# Designing an antibody against Psb28

An arginine on a β-strand, long and positively charged, was the landmark of the site studied here. The target was the photosystem II reaction center protein Psb28 from Synechococcus elongatus, and the binder was an antibody Fv. Every structure and outcome below was predicted by computer, and none was tested experimentally.

Target: MSAAIQFTRGIDEPVVPDVRLTRSRDGQNGTATFYFDEPQALVGEVRQDITGMYLLDDEGELATREVKAKFINGQPAGLEAVYLMRSPEEWDRFMRFMQRYAEANGLGFTEA

Starting design: VH: EVQLLESGGGLVQPGGSLRLSCAASGFDFDDYRMSWVRQAPGKGLEWVSSIGANIALLYYADSVKGRFTISRDNSKNTLYLQMNSLRAEDTAVYYCARYPRFPGDPDGLKSVWGQGTTVTVSS VL: QAVLTQPASLSASPGASASLTCTLRSGINVGGHYIYWYQQKPGSPPQYLLRYLSDSSKQQGSGVPSRFSGSKDASANAGILLISGLQSEDEADYYCMIKYDNRKVFGGGTKLTVL

Predicted complex (target, then binder):
């Protein structure tokens, strides 16, 4: 597979997230927020130690440690991860990952 | 009041095309993932397609992939389903449905579906 | 083989309980999936009732009475919707759903008759 997301290195997360982007007007800064409903890292039968979120493709790895569990009525509902981009080059690199990730999962990808 | 209202259904011949619309009101449409679910006459529910909020990952059932295109226009609070190469088995009521904004969303416990629009594919 | 199998119909008396099953195909373990349940009355769109992964990971839909609950039967590889204290208004079609292979897959539905 040419692109994958992991919460523990070496273990692909099969659940596809909702990804939301915010970009500054000058294009110098961006934020990608990932929402995973029922990810295997959280709801799977094998418990995982979540060490971060790793975005892997042929160009290498993008990573963040900003991963937190989300709750409803005190019960786990999913994961939220935040990936920061501090330049247009980081934005473009992230967008290439997203295109590859969508293709690897048989999904379309477009900006709304 | 939170509402979804589908339109654009009708009678079409096999091989034809239709575009369905789903108008949203009463909530911040661009925060929500959306889905189309259909129901053939006298049959059960079948998921058709889903679209993400603002970086739109697009999902399709195998039965419609390559023929249907899901899209949204957040400036118009509207979800679309472009249906091409229609077949008799696409005959159904088509519902749009709202998915929660994020994990832990209190609004994710609410059921938000439209009333449906009917598509009939017949010679 | 269908991913989810539900009995076509079920009957129960007012005040009794109904147990609706949703059996997953061999090769898909019920223990690793949230089982979603929807109610549909004639002429109306479906309504989300609840989802159930485990007693510690479950969510009731807004306004859904507590007499609706979820569980699982691991030996039968099935999700279960329990409706206690049946009322005439509970007569409806009931669908289960799982997220599988990044798709939403519905069962064929069960028509519950309260008589």
């Amino acid at each position: 597979m040419s692109a994958a997301i992991q919460f523990t290195r070496g273990i692909d997360e099969p659940v596809v997230p909702d990804v939301r982007l915010t970009r500054s007007r000058d294009g110098q800064n961006g934020t990608a927020t990932f929402y995973f409903d029922e990810p295997q890292a959280l709801v799977g039968e094998v418990r995982q130690d979540i060490t971060g979120m790793y975005l892997l493709d042929d160009e290498g790895e993008l990573a963040t440690r900003e991963v937190k569990a989300k709750f409803i009525n005190g019960q786990p509902a999913g994961l939220e991860a935040v990936y920061l981009m501090r330049s247009p080059e980081e934005w473009d690199r992230f967008m290439r990952f997203m295109q590859r990730y969508a293709e690897a999962n048989g999904l379309g990808f477009t900006e709304a | 009041e939170v509402q979804l209202l589908e339109s654009g259904g009708g009678l079409v011949q096999p091989g034809g095309s239709l575009r369905l619309s789903c108008a949203a009101s009463g909530f911040d449409f661009d925060d929500y993932r959306m889905s189309w679910v259909r129901q053939a006459p006298g049959k059960g529910l079948e998921w058709v397609s889903s679209i993400g909020a603002n970086i739109a990952l697009l999902y399709y059932a195998d039965s419609v992939k390559g023929r249907f295109t899901i899209s949204r226009d957040n400036s118009k609070n509207t979800l679309y389903l472009q249906m091409n190469s229609l077949r008799a088995e696409d005959t159904a009521v088509y519902y749009c449905a709202r998915y929660p904004r994020f994990p832990g969303d209190p609004d994710g416990l609410k059921s938000v579906w439209g009333q449906g629009t009917t598509v009939t594919v017949s010679s | 083989q269908a991913v989810l199998t539900q009995p076509a119909s079920l009957s129960a008396s007012p005040g009794a309980s109904a147990s609706l099953t949703c059996t997953l195909r061999s090769g898909i373990n019920v223990g690793g999936h949230y089982i979603y349940w929807y109610q549909q009355k004639p002429g109306s769109p479906p309504q989300y009732l609840l989802r159930y992964l485990s007693d510690s990971s479950k969510q009731q839909g807004s306004g859904v009475p507590s007499r609706f609950s979820g569980s699982k039967d691991a030996s039968a590889n099935a999700g279960i919707l329990l409706i206690s204290g049946l009322q005439s208004e509970d007569e409806a079609d009931y669908y289960c759903m799982i997220k599988y292979d990044n798709r939403k897959v519905f069962g064929g539905g069960t028509k519950l008759t309260v008589l």

Numbering runs sequentially along each chain, without an antibody scheme. Binder residues are labelled VH or VL, and unlabelled residues, such as that arginine, Arg20, are the target's.

## Round 1

The starting design received VH Ala56→Pro/VL Tyr34→Phe. The alanine, in CDR-H2, had shared a backbone hydrogen bond with Thr110, and the CDR-L1 tyrosine had rested against Glu38. The pair was expected to hurt and was dropped. Phenylalanine still met Glu38, while proline, which has no backbone NH, lost the bond. Neither edit could be blamed alone.

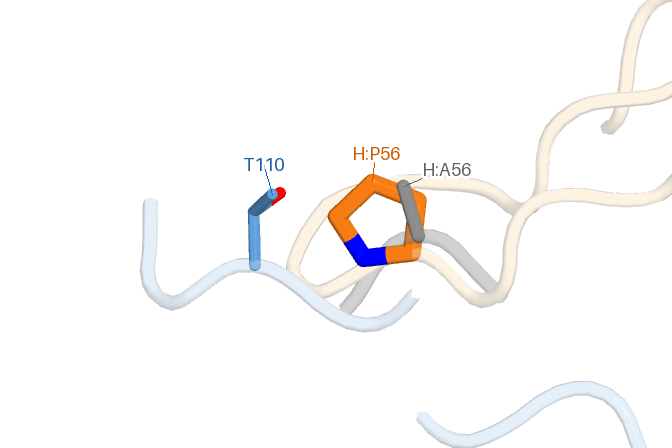
VH Ala56→Pro beside Thr110, with the old side chain gray, the new one orange and the target blue. Only one of the repeated predictions is pictured each time, with dashes for its possible hydrogen bonds; the text goes by what most predictions agree on, which may be fewer bonds.

## Round 2

VH Leu57→Gln replaced a CDR-H2 leucine lying against Met98 and Phe109. It was expected to hurt badly, so the starting design stood. No reliable binding arrangement emerged, probably because a polar amide was poorly suited to this hydrophobic surface.

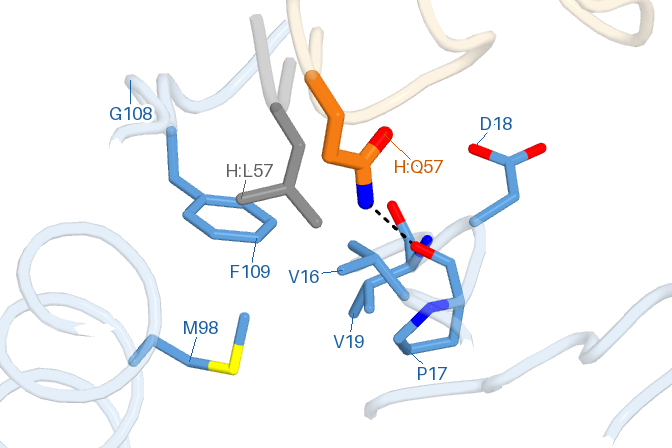
VH Leu57→Gln with Val19, Met98 and Phe109.

## Round 3

In CDR-H3, VH Phe102→Ser/VH Asp105→Tyr changed a ring touching Tyr35 and an acid grazing Ile72. Little difference was expected, and neither edit was kept. Both new residues contacted Tyr35, so the added ring may have compensated for the one removed.

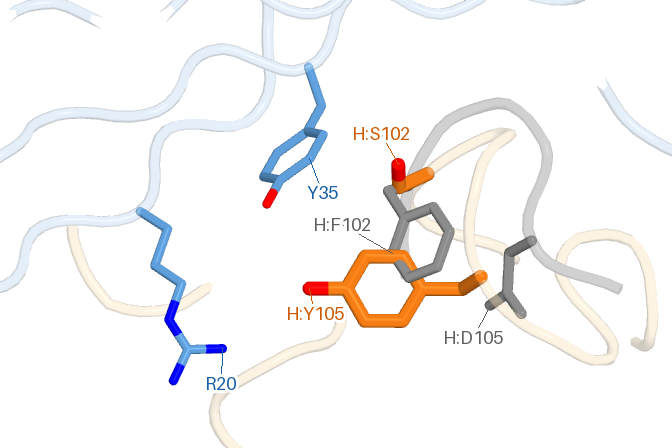
VH Phe102→Ser/VH Asp105→Tyr with Arg20 and Tyr35.

## Round 4

VH Ala53→Leu enlarged a CDR-H2 residue whose backbone had hydrogen-bonded to Asp18. This was expected to help greatly, and the design became the running best. Leucine lay against Asp18, Val19 and Tyr35, suggesting that its branched side chain covered surface beyond the reach of alanine's methyl group.

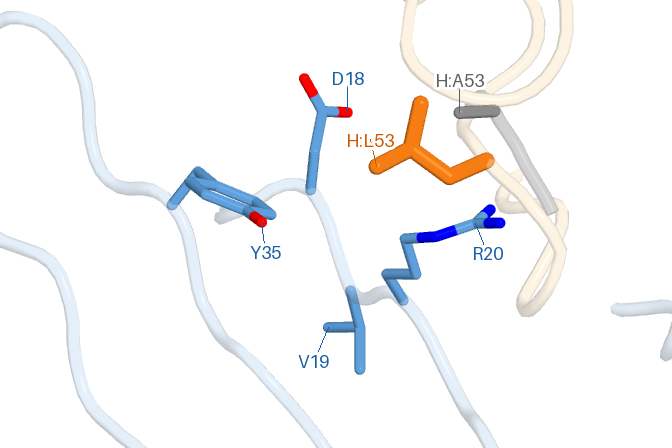
VH Ala53→Leu among Asp18, Val19, Arg20 and Tyr35.

## Round 5

Next came VH Pro103→Arg/VL Tyr34→Phe, at residues touching Ala77 and Glu38, respectively. Together they were expected to help slightly, and both were carried forward. The CDR-H3 arginine leaned on Tyr35, and phenylalanine retained Glu38. Arginine's flat, charged tip often pairs well with aromatic rings, but the credit could not be divided.

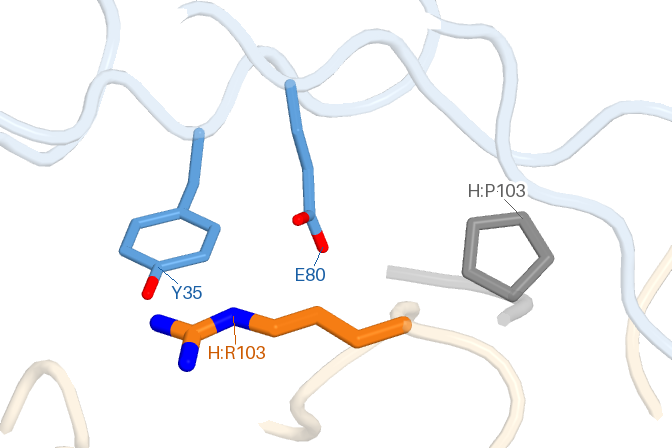
VH Pro103→Arg with Tyr35 and Glu80, the old binder overlaid on the new pose.

## Round 6

VH Asp31→Tyr removed a CDR-H1 acid that had formed a salt bridge with Arg20. Expected neither to help nor to hurt, it was set aside. Tyrosine lay against Arg20 and hydrogen-bonded to it, apparently a fair exchange for the charge pair.

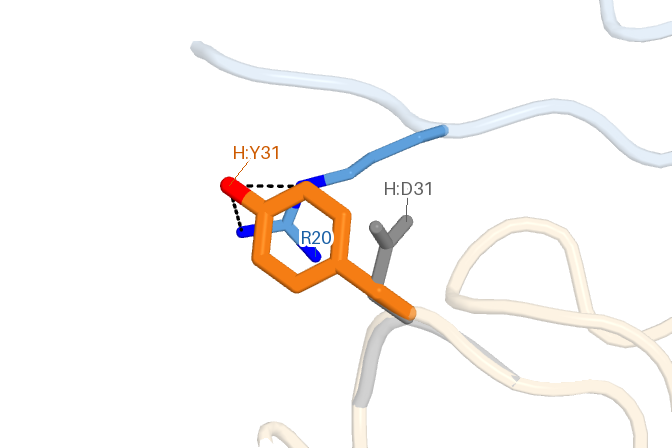
VH Asp31→Tyr beside Arg20.

## Round 7

VH Gly104→Leu/VL Leu53→Val altered a CDR-H3 glycine skimming Phe71 and Ile72 and a CDR-L2 leucine touching Val43. The prediction hardly moved, and the running best stayed. The new leucine reached Phe71 while the shorter valine lost steady contact, so gain and loss may have cancelled.

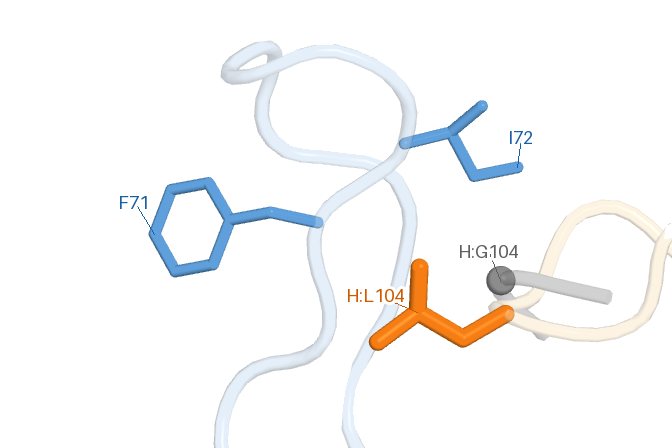
VH Gly104→Leu near Phe71 and Ile72.

## Round 8

The edits were VH Ile55→Leu/VL Leu53→Tyr. The CDR-H2 isoleucine had occupied a hydrophobic pocket of Val19, Leu21, Phe94, Met98 and Phe109, with a backbone hydrogen bond to Val19; the VL leucine had touched Val43. The pair was expected to help a little and joined the running best. VH Leu55 preserved the pocket contacts and the bond, while tyrosine added a hydrogen bond to the Val43 backbone. That bond or a subtly better pocket fit could have been responsible.

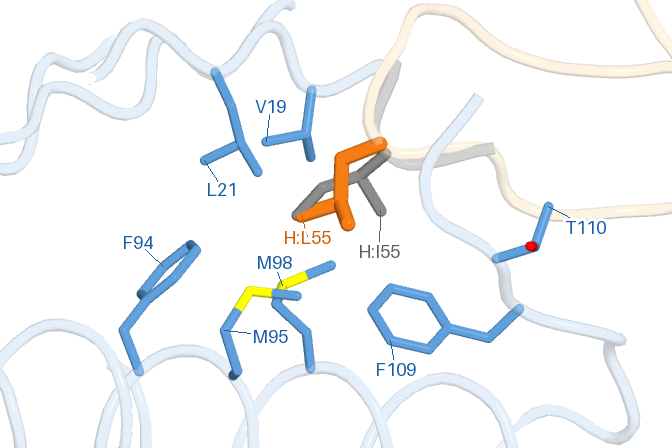
VH Ile55→Leu amid Val19, Leu21, Phe94, Met98 and Phe109.

## Round 9

VH Arg103→Trp/VL Tyr53→Phe changed the arginine on Tyr35 and the tyrosine bonded to Val43. No real change was expected, and both edits were left behind. Tryptophan kept the Tyr35 contact, but phenylalanine, lacking the hydroxyl, only brushed Val43. A new backbone bond between VH Gly104 and Phe71 perhaps offset this.

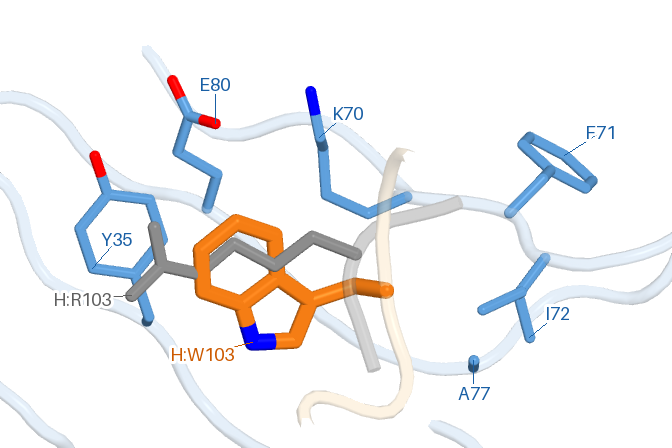
VH Arg103→Trp with Tyr35, Lys70, Phe71 and Ile72.

## Round 10

VH Arg33→Lys swapped the CDR-H1 residue that formed a salt bridge with Asp18. The predicted effect was neutral, and arginine stayed. Lysine scarcely reached Asp18, which suggested that this bridge was dispensable.

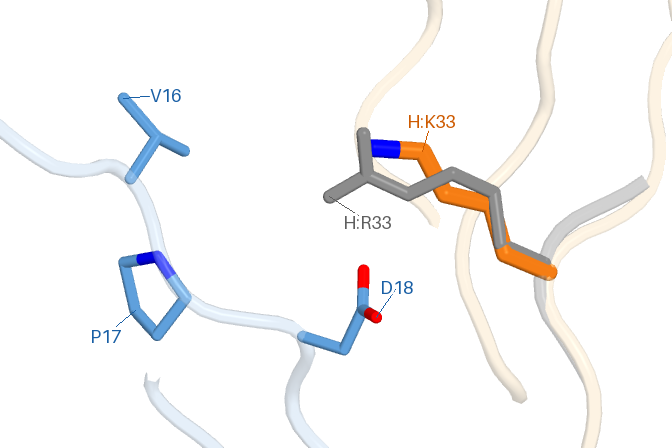
VH Arg33→Lys near Val16, Pro17 and Asp18.

## Round 11

VH Leu55→Trp/VL Tyr53→Met replaced the pocket leucine and the tyrosine bonded to Val43. These edits were expected to hurt and were discarded. Tryptophan contacted Leu21, Met95 and Phe109 through Glu111 but gave up Phe94, Met98 and the Val19 backbone bond, as though too large to sit properly. Methionine also lost the Val43 bond, so either edit may have contributed.

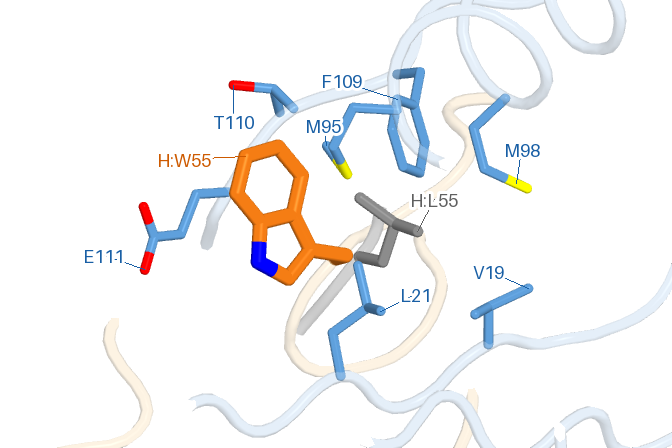
VH Leu55→Trp with Val19, Leu21, Met95 and Phe109.

## Round 12

In VH Asn54→Glu/VL Lys58→Leu, the CDR-H2 asparagine had touched Arg20 and hydrogen-bonded to the backbones of Leu21 and Ala112; the CDR-L2 lysine had grazed Gln75. The combination, expected to hurt, was not kept. Glutamate gained a salt bridge to Arg20 but lost the Leu21 bond, while leucine stayed peripheral. Unlike an amide, a carboxylate cannot donate a hydrogen bond, which may have mattered more than the added charge.

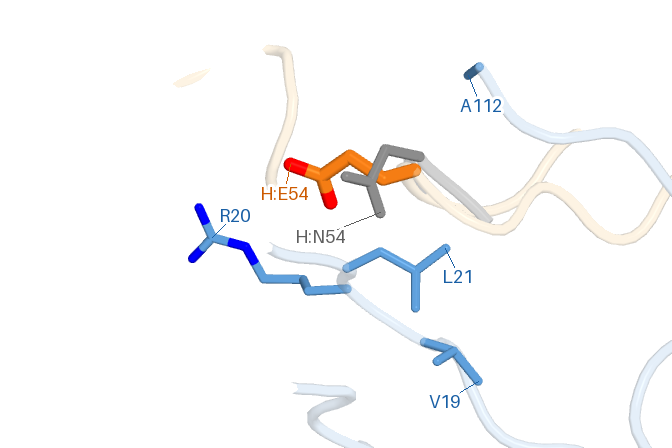
VH Asn54→Glu with Arg20, Leu21 and Ala112.

## Round 13

VH Asn54→Leu/VH Leu55→Tyr changed both the asparagine bonded to Leu21 and Ala112 and its neighbour in the pocket. This was expected to hurt severely, and the running best stood. The new leucine lost both bonds, and tyrosine reached Trp91, Met95 and Glu111 while losing the Val19 bond. Together they probably disrupted the loop's fit against the target backbone.

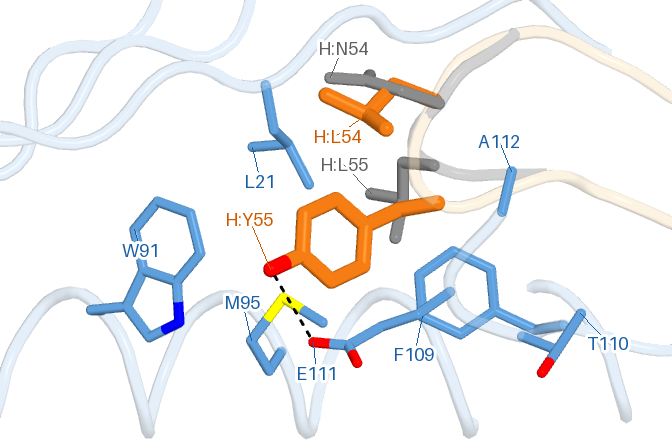
VH Asn54→Leu/VH Leu55→Tyr with Leu21, Trp91, Met95 and Glu111.

## Round 14

VH Ala56→Pro/VL Ser57→Val altered the alanine bonded to Thr110 and a CDR-L2 serine loosely near Glu38, Val43, Gln75 and Pro76. The design came out about level and was not adopted. Proline again lost the bond, but valine settled against Glu38 and Val43, possibly making up for it.

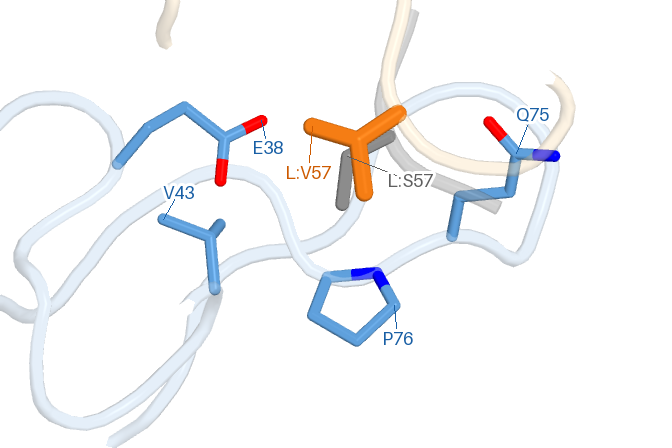
VL Ser57→Val with Glu38, Val43, Gln75 and Pro76.

## Round 15

VH Gly52→Ser/VH Ala56→Pro changed a CDR-H2 glycine just brushing Asp18 and the same partner of Thr110. Neither benefit nor harm was expected, so the running best remained. Serine stayed marginal to Asp18 and proline lacked the Thr110 bond, implying that this design could manage without it.

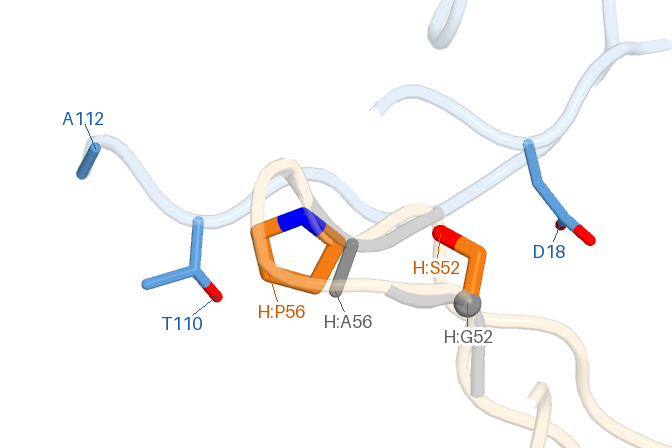
VH Gly52→Ser/VH Ala56→Pro with Asp18, Thr110 and Ala112.

## Round 16

VH Gly52→Val/VL Tyr53→Phe replaced that glycine near Asp18 and the tyrosine bonded to Val43. The pair was expected to hurt greatly and was rejected. The binder could not be placed with confidence, leaving no contacts to interpret. Since the phenylalanine had been tolerated in round 9, suspicion fell on valine, whose branching may have crowded CDR-H2.

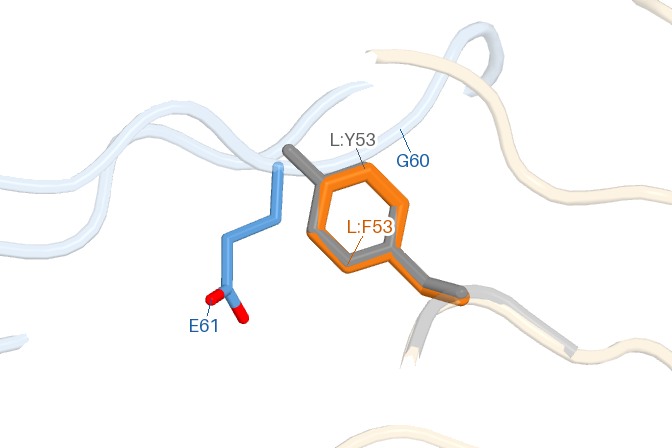
VL Tyr53→Phe with target Gly60 and Glu61, the old binder overlaid on the new pose.

## Round 17

VH Ala56→Leu lengthened the residue whose backbone bonded to Thr110. It was expected to make little difference and was not retained. Leucine kept the bond and added contacts with Thr110 and Ala112, but contacts elsewhere slipped, perhaps cancelling any gain.

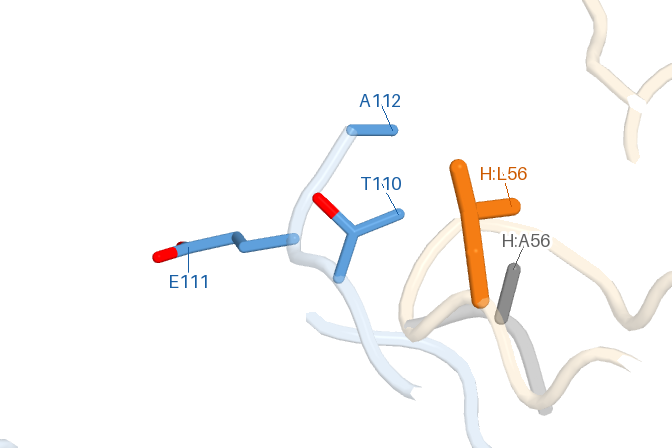
VH Ala56→Leu beside Thr110, Glu111 and Ala112.

## What the target asked of a binder

The best design came from round 8 and carried VH Ala53→Leu/VH Ile55→Leu/VH Pro103→Arg/VL Tyr34→Phe/VL Leu53→Tyr. It was predicted to be far better than the start, with a confidently modelled interface.

Final design: VH: EVQLLESGGGLVQPGGSLRLSCAASGFDFDDYRMSWVRQAPGKGLEWVSSIGLNLALLYYADSVKGRFTISRDNSKNTLYLQMNSLRAEDTAVYYCARYPRFRGDPDGLKSVWGQGTTVTVSS VL: QAVLTQPASLSASPGASASLTCTLRSGINVGGHFIYWYQQKPGSPPQYLLRYYSDSSKQQGSGVPSRFSGSKDASANAGILLISGLQSEDEADYYCMIKYDNRKVFGGGTKLTVL

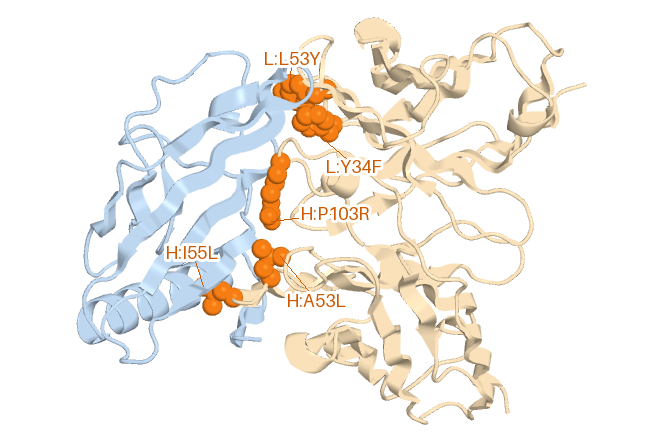
The whole final complex, with the target pale blue, the binder pale orange and the side chains changed from the start as orange spheres.

The predictions favored an interface carried by CDR-H2, its backbone hydrogen-bonded to Val19 and to the target's C-terminal stretch. They preferred leucine at VH 53 against Val19 and Tyr35, the largest gain and the only one traced to a single edit. They also favored asparagine at VH 54, a medium-sized aliphatic side chain in the pocket at VH 55, and a hydrophobic one at VH 57. Arginine at VH 103, phenylalanine at VL 34 and tyrosine at VL 53 accompanied slight gains, but only in paired edits. The salt bridges from VH 31 and VH 33 each appeared expendable.

The predictions argued most directly against polar glutamine at VH 57. With less certainty, because the edits were paired, they also disfavored large aromatic rings at VH 55, losing the amide at VH 54, and a branched residue in place of glycine or serine at VH 52.